# An antibody interface with a Marinobacter HipA subdomain protein

The target is a HipA N-terminal subdomain 1 domain-containing protein from Marinobacter.

Target sequence: MKALVKMNRIVAGTLRRQGSKVTFEYDKDYLTLGQPALSKSLPLRPEPYESEGLPAYFSGLVSEGWLKRVQSREQRIDSDDDFALLVHNGGDLPGAITIELLDLS

Starting antibody Fv, numbered sequentially along each chain: VH: EVQLVQSGAEVKKPGASVKVSCKASGYDFNTLNLHWVRQAPGQGLEWIGYISLILRETTYRRKFQGRVTMTADTSTSTVYMELSSLRSEDTAVYYCARLYGGPSMLSFEYWGQGTLVTVSS VL: DVQVTQSPSSLSASVGDRVTITCRSSQSVKKEFGLKGLSWYLHKPGKAPQLLIYEVSSRASGVPDRFSGSGSGTDFTLTISSLQPEDFATYYCQQYDNFRFTFGQGTKVEIK

A model of the two together, with the target as the first chain:
Amino acid sequence: MKALVKMNRIVAGTLRRQGSKVTFEYDKDYLTLGQPALSKSLPLRPEPYESEGLPAYFSGLVSEGWLKRVQSREQRIDSDDDFALLVHNGGDLPGAITIELLDLS
Amino acid sequence: EVQLVQSGAEVKKPGASVKVSCKASGYDFNTLNLHWVRQAPGQGLEWIGYISLILRETTYRRKFQGRVTMTADTSTSTVYMELSSLRSEDTAVYYCARLYGGPSMLSFEYWGQGTLVTVSS
Amino acid sequence: DVQVTQSPSSLSASVGDRVTITCRSSQSVKKEFGLKGLSWYLHKPGKAPQLLIYEVSSRASGVPDRFSGSGSGTDFTLTISSLQPEDFATYYCQQYDNFRFTFGQGTKVEIK
Repeated sequence: MKALVKMNRIVAGTLRRQGSKVTFEYDKDYLTLGQPALSKSLPLRPEPYESEGLPAYFSGLVSEGWLKRVQSREQRIDSDDDFALLVHNGGDLPGAITIELLDLS
Repeated sequence: EVQLVQSGAEVKKPGASVKVSCKASGYDFNTLNLHWVRQAPGQGLEWIGYISLILRETTYRRKFQGRVTMTADTSTSTVYMELSSLRSEDTAVYYCARLYGGPSMLSFEYWGQGTLVTVSS
Repeated sequence: DVQVTQSPSSLSASVGDRVTITCRSSQSVKKEFGLKGLSWYLHKPGKAPQLLIYEVSSRASGVPDRFSGSGSGTDFTLTISSLQPEDFATYYCQQYDNFRFTFGQGTKVEIK
């Protein structure tokens, strides 16, 4: 799965999952313009961030409690699959951040 | 709270070089993108180029290509713009300037105080 | 290279006048990153330029609402609805296009 991460309507980077590995990579144009980092836990850099599962910043954007259960049930997504829950619900996030699912494959 | 503080005025002869400094504070210097803009007497504002510290890349307006060099010193949080082969038409106030995030990110919201460079024989 | 031309080059006005300055670009202002990169600045001698308007029509922080911007394509305007004594200055438009920044030649607003 692959998704665009936008801050204030501009592309900040790309969030990807291949198997158990999740990567986040800042957009080169976002870096060139000297835009603020998404989080203190994701300082600006050109190299991708790699982790097992979502980085903490994105993990904190996933719905919790009854809303997570409703999303999981209605979308037929495992309630432990935070990546899928995030990218399928990325248009409904609080604040200036949105996540758009792009992966057609 | 970005502050941009520039070096003092300079007087140079034609053919010399000048190196103007801009010290940035109130932000992570290694992620800075810093632009230079000048104004000659009786003239408008003129964009010179920028340096991206995160990508370690420079971009110069074609007019200045080959005469301008932008560098940075991370230990002092200072960017330098060096202009070589000075001519009398290079007499100007030189500003460092910065874009900032959000909807104003394509505009120069923060400016240094300016540095007067005078080129005279 | 994008070229940006302002009109008029200078004007004389009195306090209270409505002032309109135009900016014309050789290339359309396109949305880049979802934003139209057209800005207006005020510049007084001995001071750094001050951002007035960004994204065509949005006022920067602390800018009075007598300043407004409008336009599309290649033609843009800055309007000062009622000129104040502190507004006598030189005004610049600036276009962003693909990591290049181009200022207009400036419009000097002088006291009549």

All structures and binding effects described here are computed, and however plausible they seem, none has been measured.

## CDR-H3 and the target's Leu33

The first mutant carries H:L99K (H: and L: mark the antibody's heavy and light chains, and target residues have no prefix). The calculation strongly disfavors it against the baseline, the best design so far, which remains the starting Fv. H:Leu99 in CDR-H3 only grazes Leu33 on a target helix, yet with lysine no reliable binding mode emerges. A charge may be costly beside this nonpolar residue, or may unsettle the base of the loop.

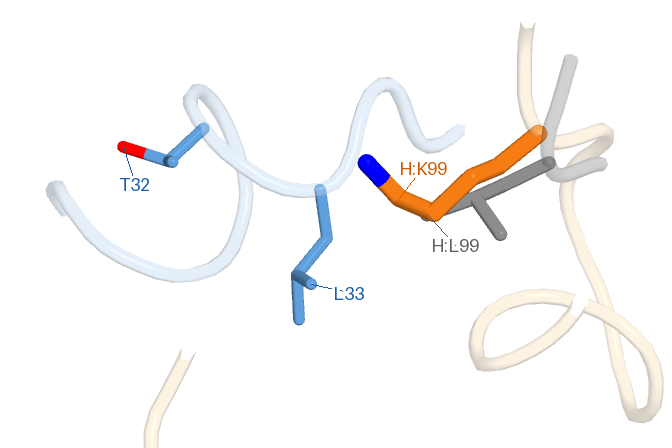
H:L99K near Thr32 and Leu33, with the old side chain in gray, the new one in orange and target residues in blue. Dashes in these pictures mark polar contacts in a single prediction; only those that persist from model to model count as bonds in the text.

H:M105D is also heavily disfavored. H:Met105 in CDR-H3 lies against Ile10, Leu33 and Gln35, whereas the aspartate mutant cannot be placed with confidence. A short, charged side chain is probably a poor substitute for a flexible, nonpolar one on this largely hydrophobic patch.

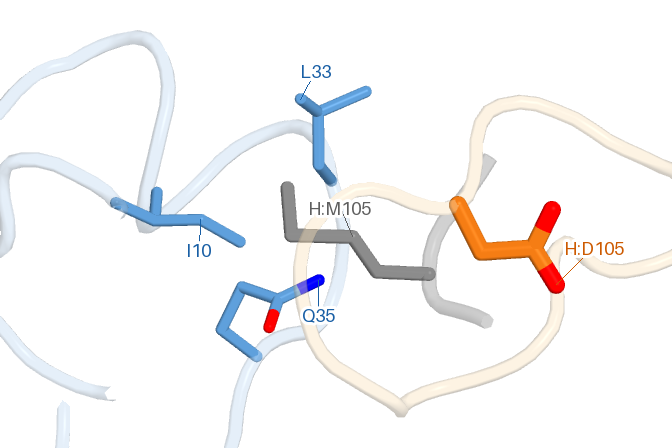
H:M105D with Ile10, Leu33 and Gln35.

## CDR-L1 beside Asp29

With L:F33M, the calculation is essentially indifferent, so the baseline stays. L:Phe33 rests on Asp29 and Leu33. Methionine keeps Asp29, exchanges Leu33 for Tyr30 and forms a main-chain hydrogen bond with the backbone of Val11. The two arrangements appear to be of similar worth.

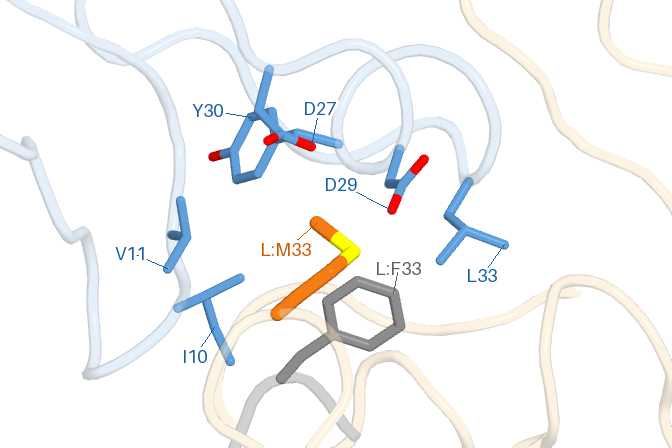
L:F33M among Ile10, Val11, Asp27, Asp29, Tyr30 and Leu33.

## The heavy chain against the target's loops

The CDR-H2 mutation H:I54Y is strongly disfavored. H:Ile54 nestles against Leu31 and the loop residues Leu44, Arg45 and Pro46. The tyrosine mutant has no dependable docked structure, which suggests that a site suited to a compact aliphatic group cannot take a long, rigid ring.

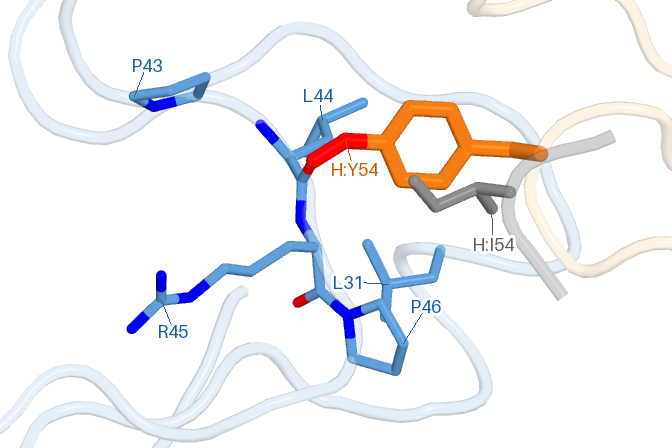
H:I54Y with Leu31 and the stretch from Pro43 to Pro46.

The calculation disfavors H:G102N, in CDR-H3. H:Gly102 just brushes Asn8 and Gln35, and the mutant's placement is uncertain. Such light contacts explain little, but the loop may need glycine's small size or backbone freedom.

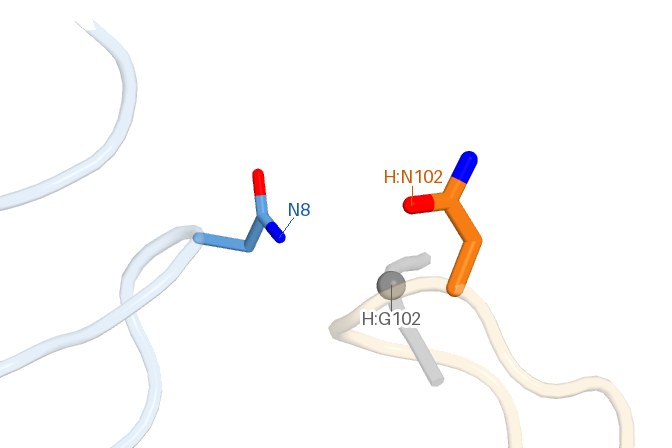
H:G102N near Asn8, with the mutant superimposed on the baseline pose.

## CDR-H1 and CDR-H2 at the end of the helix

H:N33V is favored by the calculation and becomes the baseline. H:Asn33 in CDR-H1 hydrogen-bonds to the backbone of Thr32 and touches Thr32 and Leu33. Valine gives up that bond and sits against Thr32 and Gly34. An amide must shed water to enter an interface, and here its hydrogen bond may not repay that cost as well as simple nonpolar packing does.

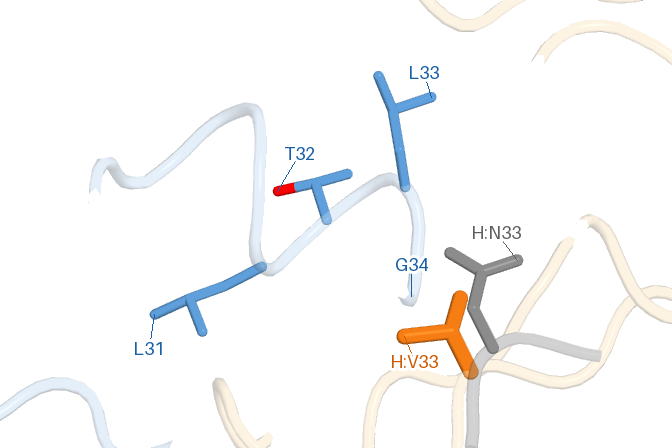
H:N33V beside Leu31, Thr32, Leu33 and Gly34.

At the same position, H:V33Y is sharply disfavored, and valine stays. In place of valine's fit against Thr32 and Gly34, there is no trustworthy model of the complex. Tyrosine is plausibly too bulky to sit comfortably so near the target's backbone.

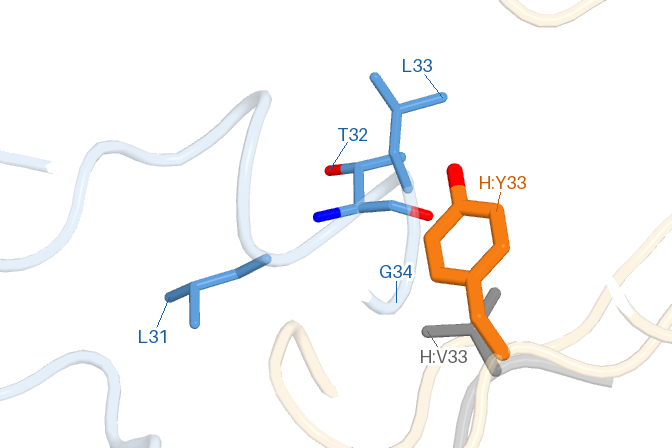
H:V33Y overlaid on the baseline pose, with Leu31 through Gly34.

The calculation favors H:S52N, which joins H:N33V in the baseline. H:Ser52 in CDR-H2 has no consistent contact with the target, while the longer asparagine hydrogen-bonds to the backbone of Leu31 and Thr32. Carbonyls at the end of a helix often lack partners within it, so an amide that reaches them is a likely source of the gain. Meanwhile, H:Val33 and H:Tyr50 lose contact with Thr32, and H:Ile54 with Pro46.

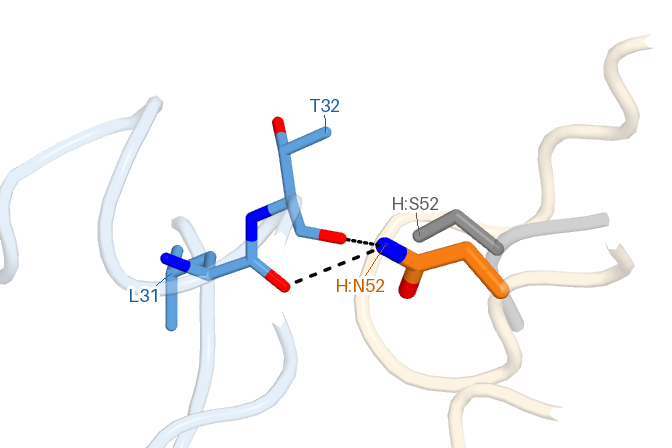
H:S52N with Leu31 and Thr32.

## Around the helix, from Asp29 to Leu33

L:E32F is neither favored nor disfavored, and is not kept. L:Glu32 in CDR-L1 makes no lasting contact, whereas phenylalanine reaches Asp29 and Leu33. Its neighbor L:Phe33 gains Ile10, Val11 and Asp27, while H:Ile54 loses Arg45. A broader contact surface need not improve predicted binding.

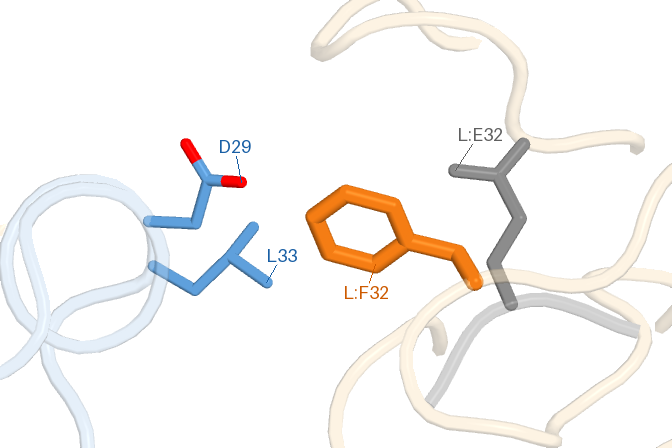
L:E32F beside Asp29 and Leu33.

Back in CDR-H2, H:I54W is disfavored by a wide margin. Isoleucine touches Leu31, Leu44 and Arg45 in this baseline, and the tryptophan mutant finds no convincing position on the target. Together with the tyrosine result, this points to a limit on size or shape at H:54.

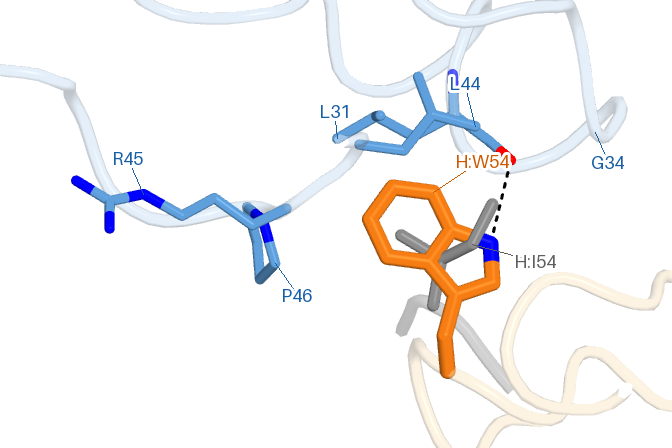
H:I54W with Leu31, Gly34, Leu44, Arg45 and Pro46.

In CDR-L3, the calculation disfavors L:F99W. Both rings contact Asp29, Thr32 and Leu33, so the differences lie elsewhere. H:Tyr50 regains Thr32 and H:Glu57 forms a salt bridge with Lys28, but H:Ile54 loses Arg45 and H:Leu106 loses Leu33. The larger ring may shift the helix away from more valuable packing.

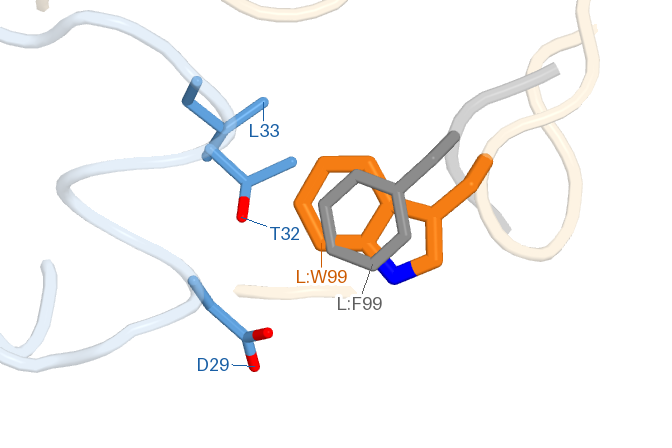
L:F99W against Asp29, Thr32 and Leu33.

H:V33Y, now made in the presence of H:Asn52, is disfavored. Valine touches only Gly34 here, while tyrosine covers Thr32, Leu33 and Gly34, and H:Arg98 gains a hydrogen bond to the Gly34 backbone. However, H:Leu106 again parts from Leu33. The ring seems to win its contacts at the expense of the surrounding fit, and valine is preferred in both backgrounds.

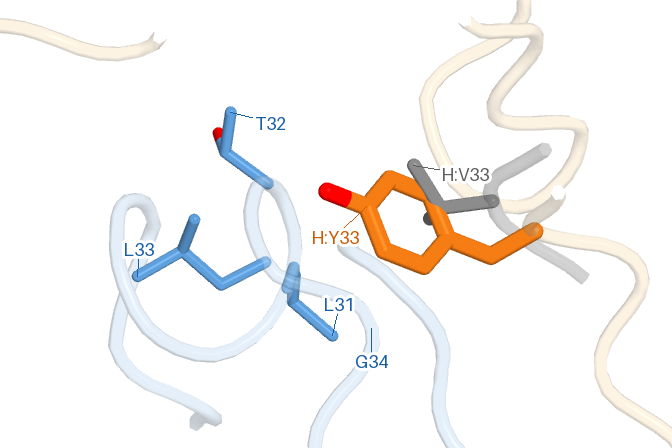
H:V33Y with Leu31, Thr32, Leu33 and Gly34.

L:F33Y comes out about level with the baseline, which keeps phenylalanine. Tyrosine preserves the packing against Asp29 and Leu33, reaches Ile10 and adds a hydrogen bond to Asp29. That bond may merely replace bonds to water. Like methionine, it suggests that this position accepts various sizeable, mostly nonpolar side chains.

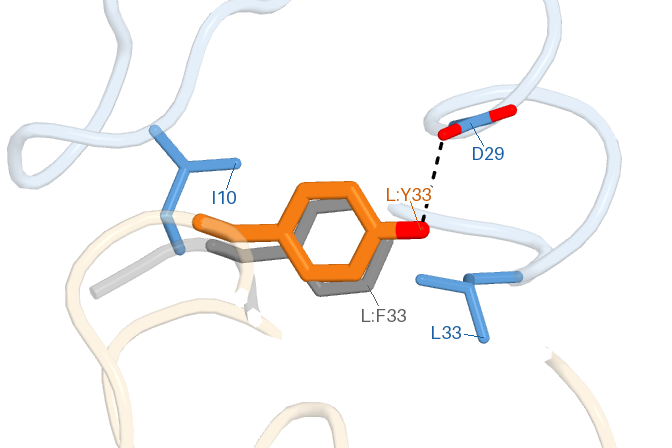
L:F33Y near Ile10, Asp29 and Leu33.

The mutant L:F99T is disfavored. Where phenylalanine spans Asp29, Thr32 and Leu33, threonine scarcely reaches Thr32, and a new contact between L:Tyr96 and Leu33 apparently does not compensate. Since both a larger and a smaller residue fare worse, phenylalanine looks well matched to the space.

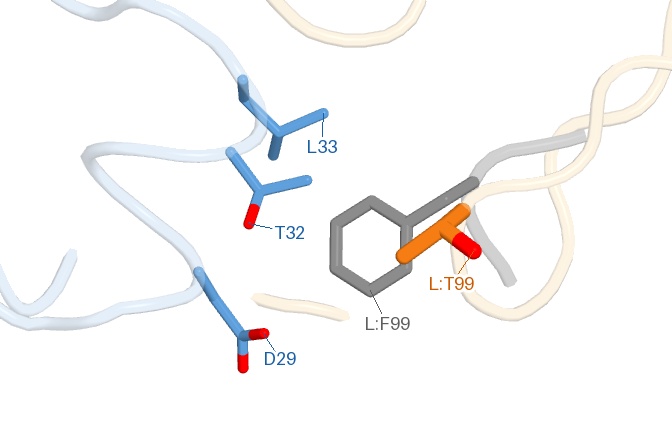
L:F99T with Asp29, Thr32 and Leu33.

## CDR-H3 along Leu33 to Pro36

H:Y100T makes no appreciable difference to the calculation, and tyrosine is retained. H:Tyr100 only skims Gln35, while threonine hydrogen-bonds to it through its own backbone. Neither side chain appears to contribute much directly.

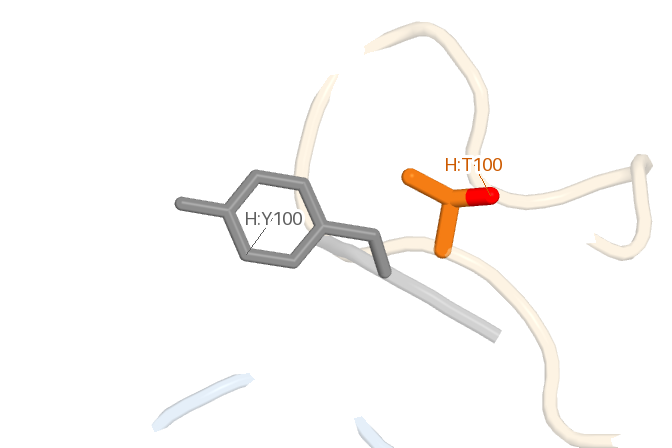
H:Y100T, with no target residue near enough to be drawn.

One residue along, H:G101F is favored and enters the baseline. Glycine makes only glancing contact with Gln35 and Pro36, whereas phenylalanine lies against both. The backbone of H:Tyr100 also gains a hydrogen bond to Gln35, although H:Ile54 loses Arg45. Aromatic rings pair well with proline, and covering this loop surface probably accounts for the improvement.

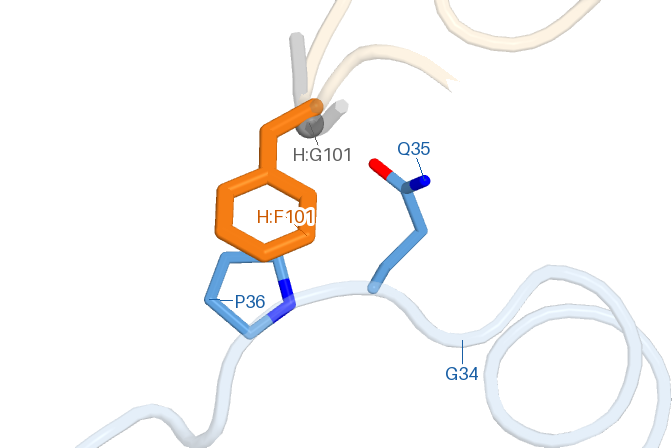
H:G101F beside Gly34, Gln35 and Pro36.

The calculation strongly disfavors H:L106P. Leucine presses against Leu33, but proline holds no stable target contact. New contacts from L:Phe33 to Ile10 and from L:Tyr96 to Leu33 do not rescue the mutant. The cost may come from lost hydrophobic packing, from proline's constraint on the CDR-H3 backbone, or from both.

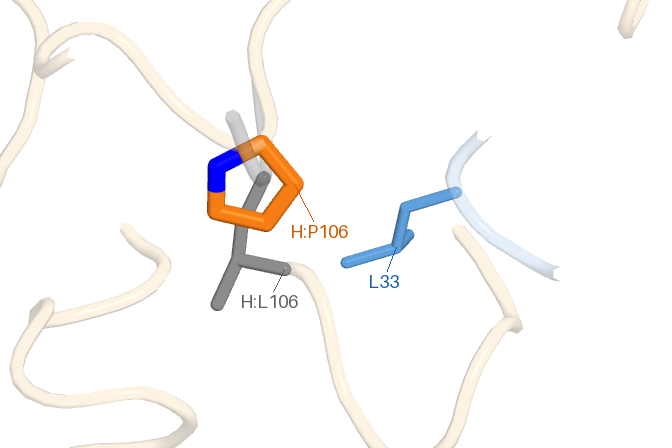
H:L106P with Leu33.

## The interface as a whole

The best design of the series carries H:N33V, H:S52N and H:G101F. The calculation strongly favors it over the start and models its interface with confidence.

Its sequence: VH: EVQLVQSGAEVKKPGASVKVSCKASGYDFNTLVLHWVRQAPGQGLEWIGYINLILRETTYRRKFQGRVTMTADTSTSTVYMELSSLRSEDTAVYYCARLYFGPSMLSFEYWGQGTLVTVSS VL: DVQVTQSPSSLSASVGDRVTITCRSSQSVKKEFGLKGLSWYLHKPGKAPQLLIYEVSSRASGVPDRFSGSGSGTDFTLTISSLQPEDFATYYCQQYDNFRFTFGQGTKVEIK

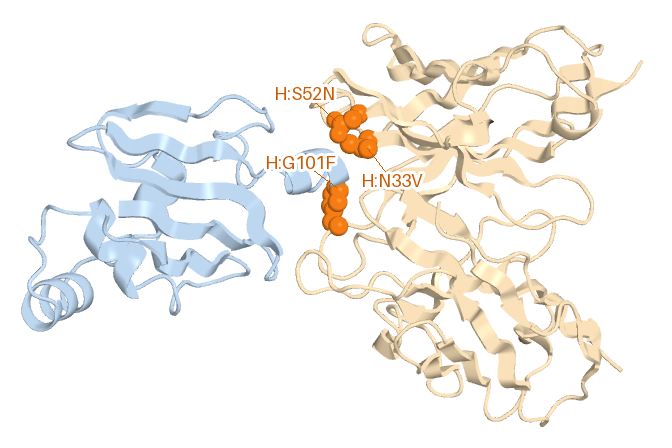
The whole final complex, with the target in pale blue, the antibody in pale orange and the side chains that differ from the start as orange spheres.

The predictions favor a nonpolar surround for the target's Leu33, formed by H:Leu99, H:Met105, H:Leu106, L:Phe33 and L:Phe99. Phenylalanine is preferred at L:99, while methionine or tyrosine serves about equally well at L:33. Nearby, they favor a compact aliphatic residue at H:54 against Leu31 and Leu44. H:Thr31 and H:Leu55 also contact this region, though no mutant tests them.

At the end of the helix, the preferred combination is a small hydrophobic valine at H:33, against Gly34, and an asparagine at H:52 that bonds to the backbone of Leu31 and Thr32. On the following loop, it is an aromatic ring at H:101 over Gln35 and Pro36, with the backbones of H:Tyr100 and H:Gly102 hydrogen-bonding to Gln35.

The predictions argue against charged replacements at H:99 and H:105, large rings at H:33 and H:54, asparagine at H:102, proline at H:106, and a much larger or smaller side chain at L:99. Extra contacts from CDR-L1 bring no clear predicted benefit, and contacts gained elsewhere do not pay off in any mutant that separates H:Leu106 from Leu33.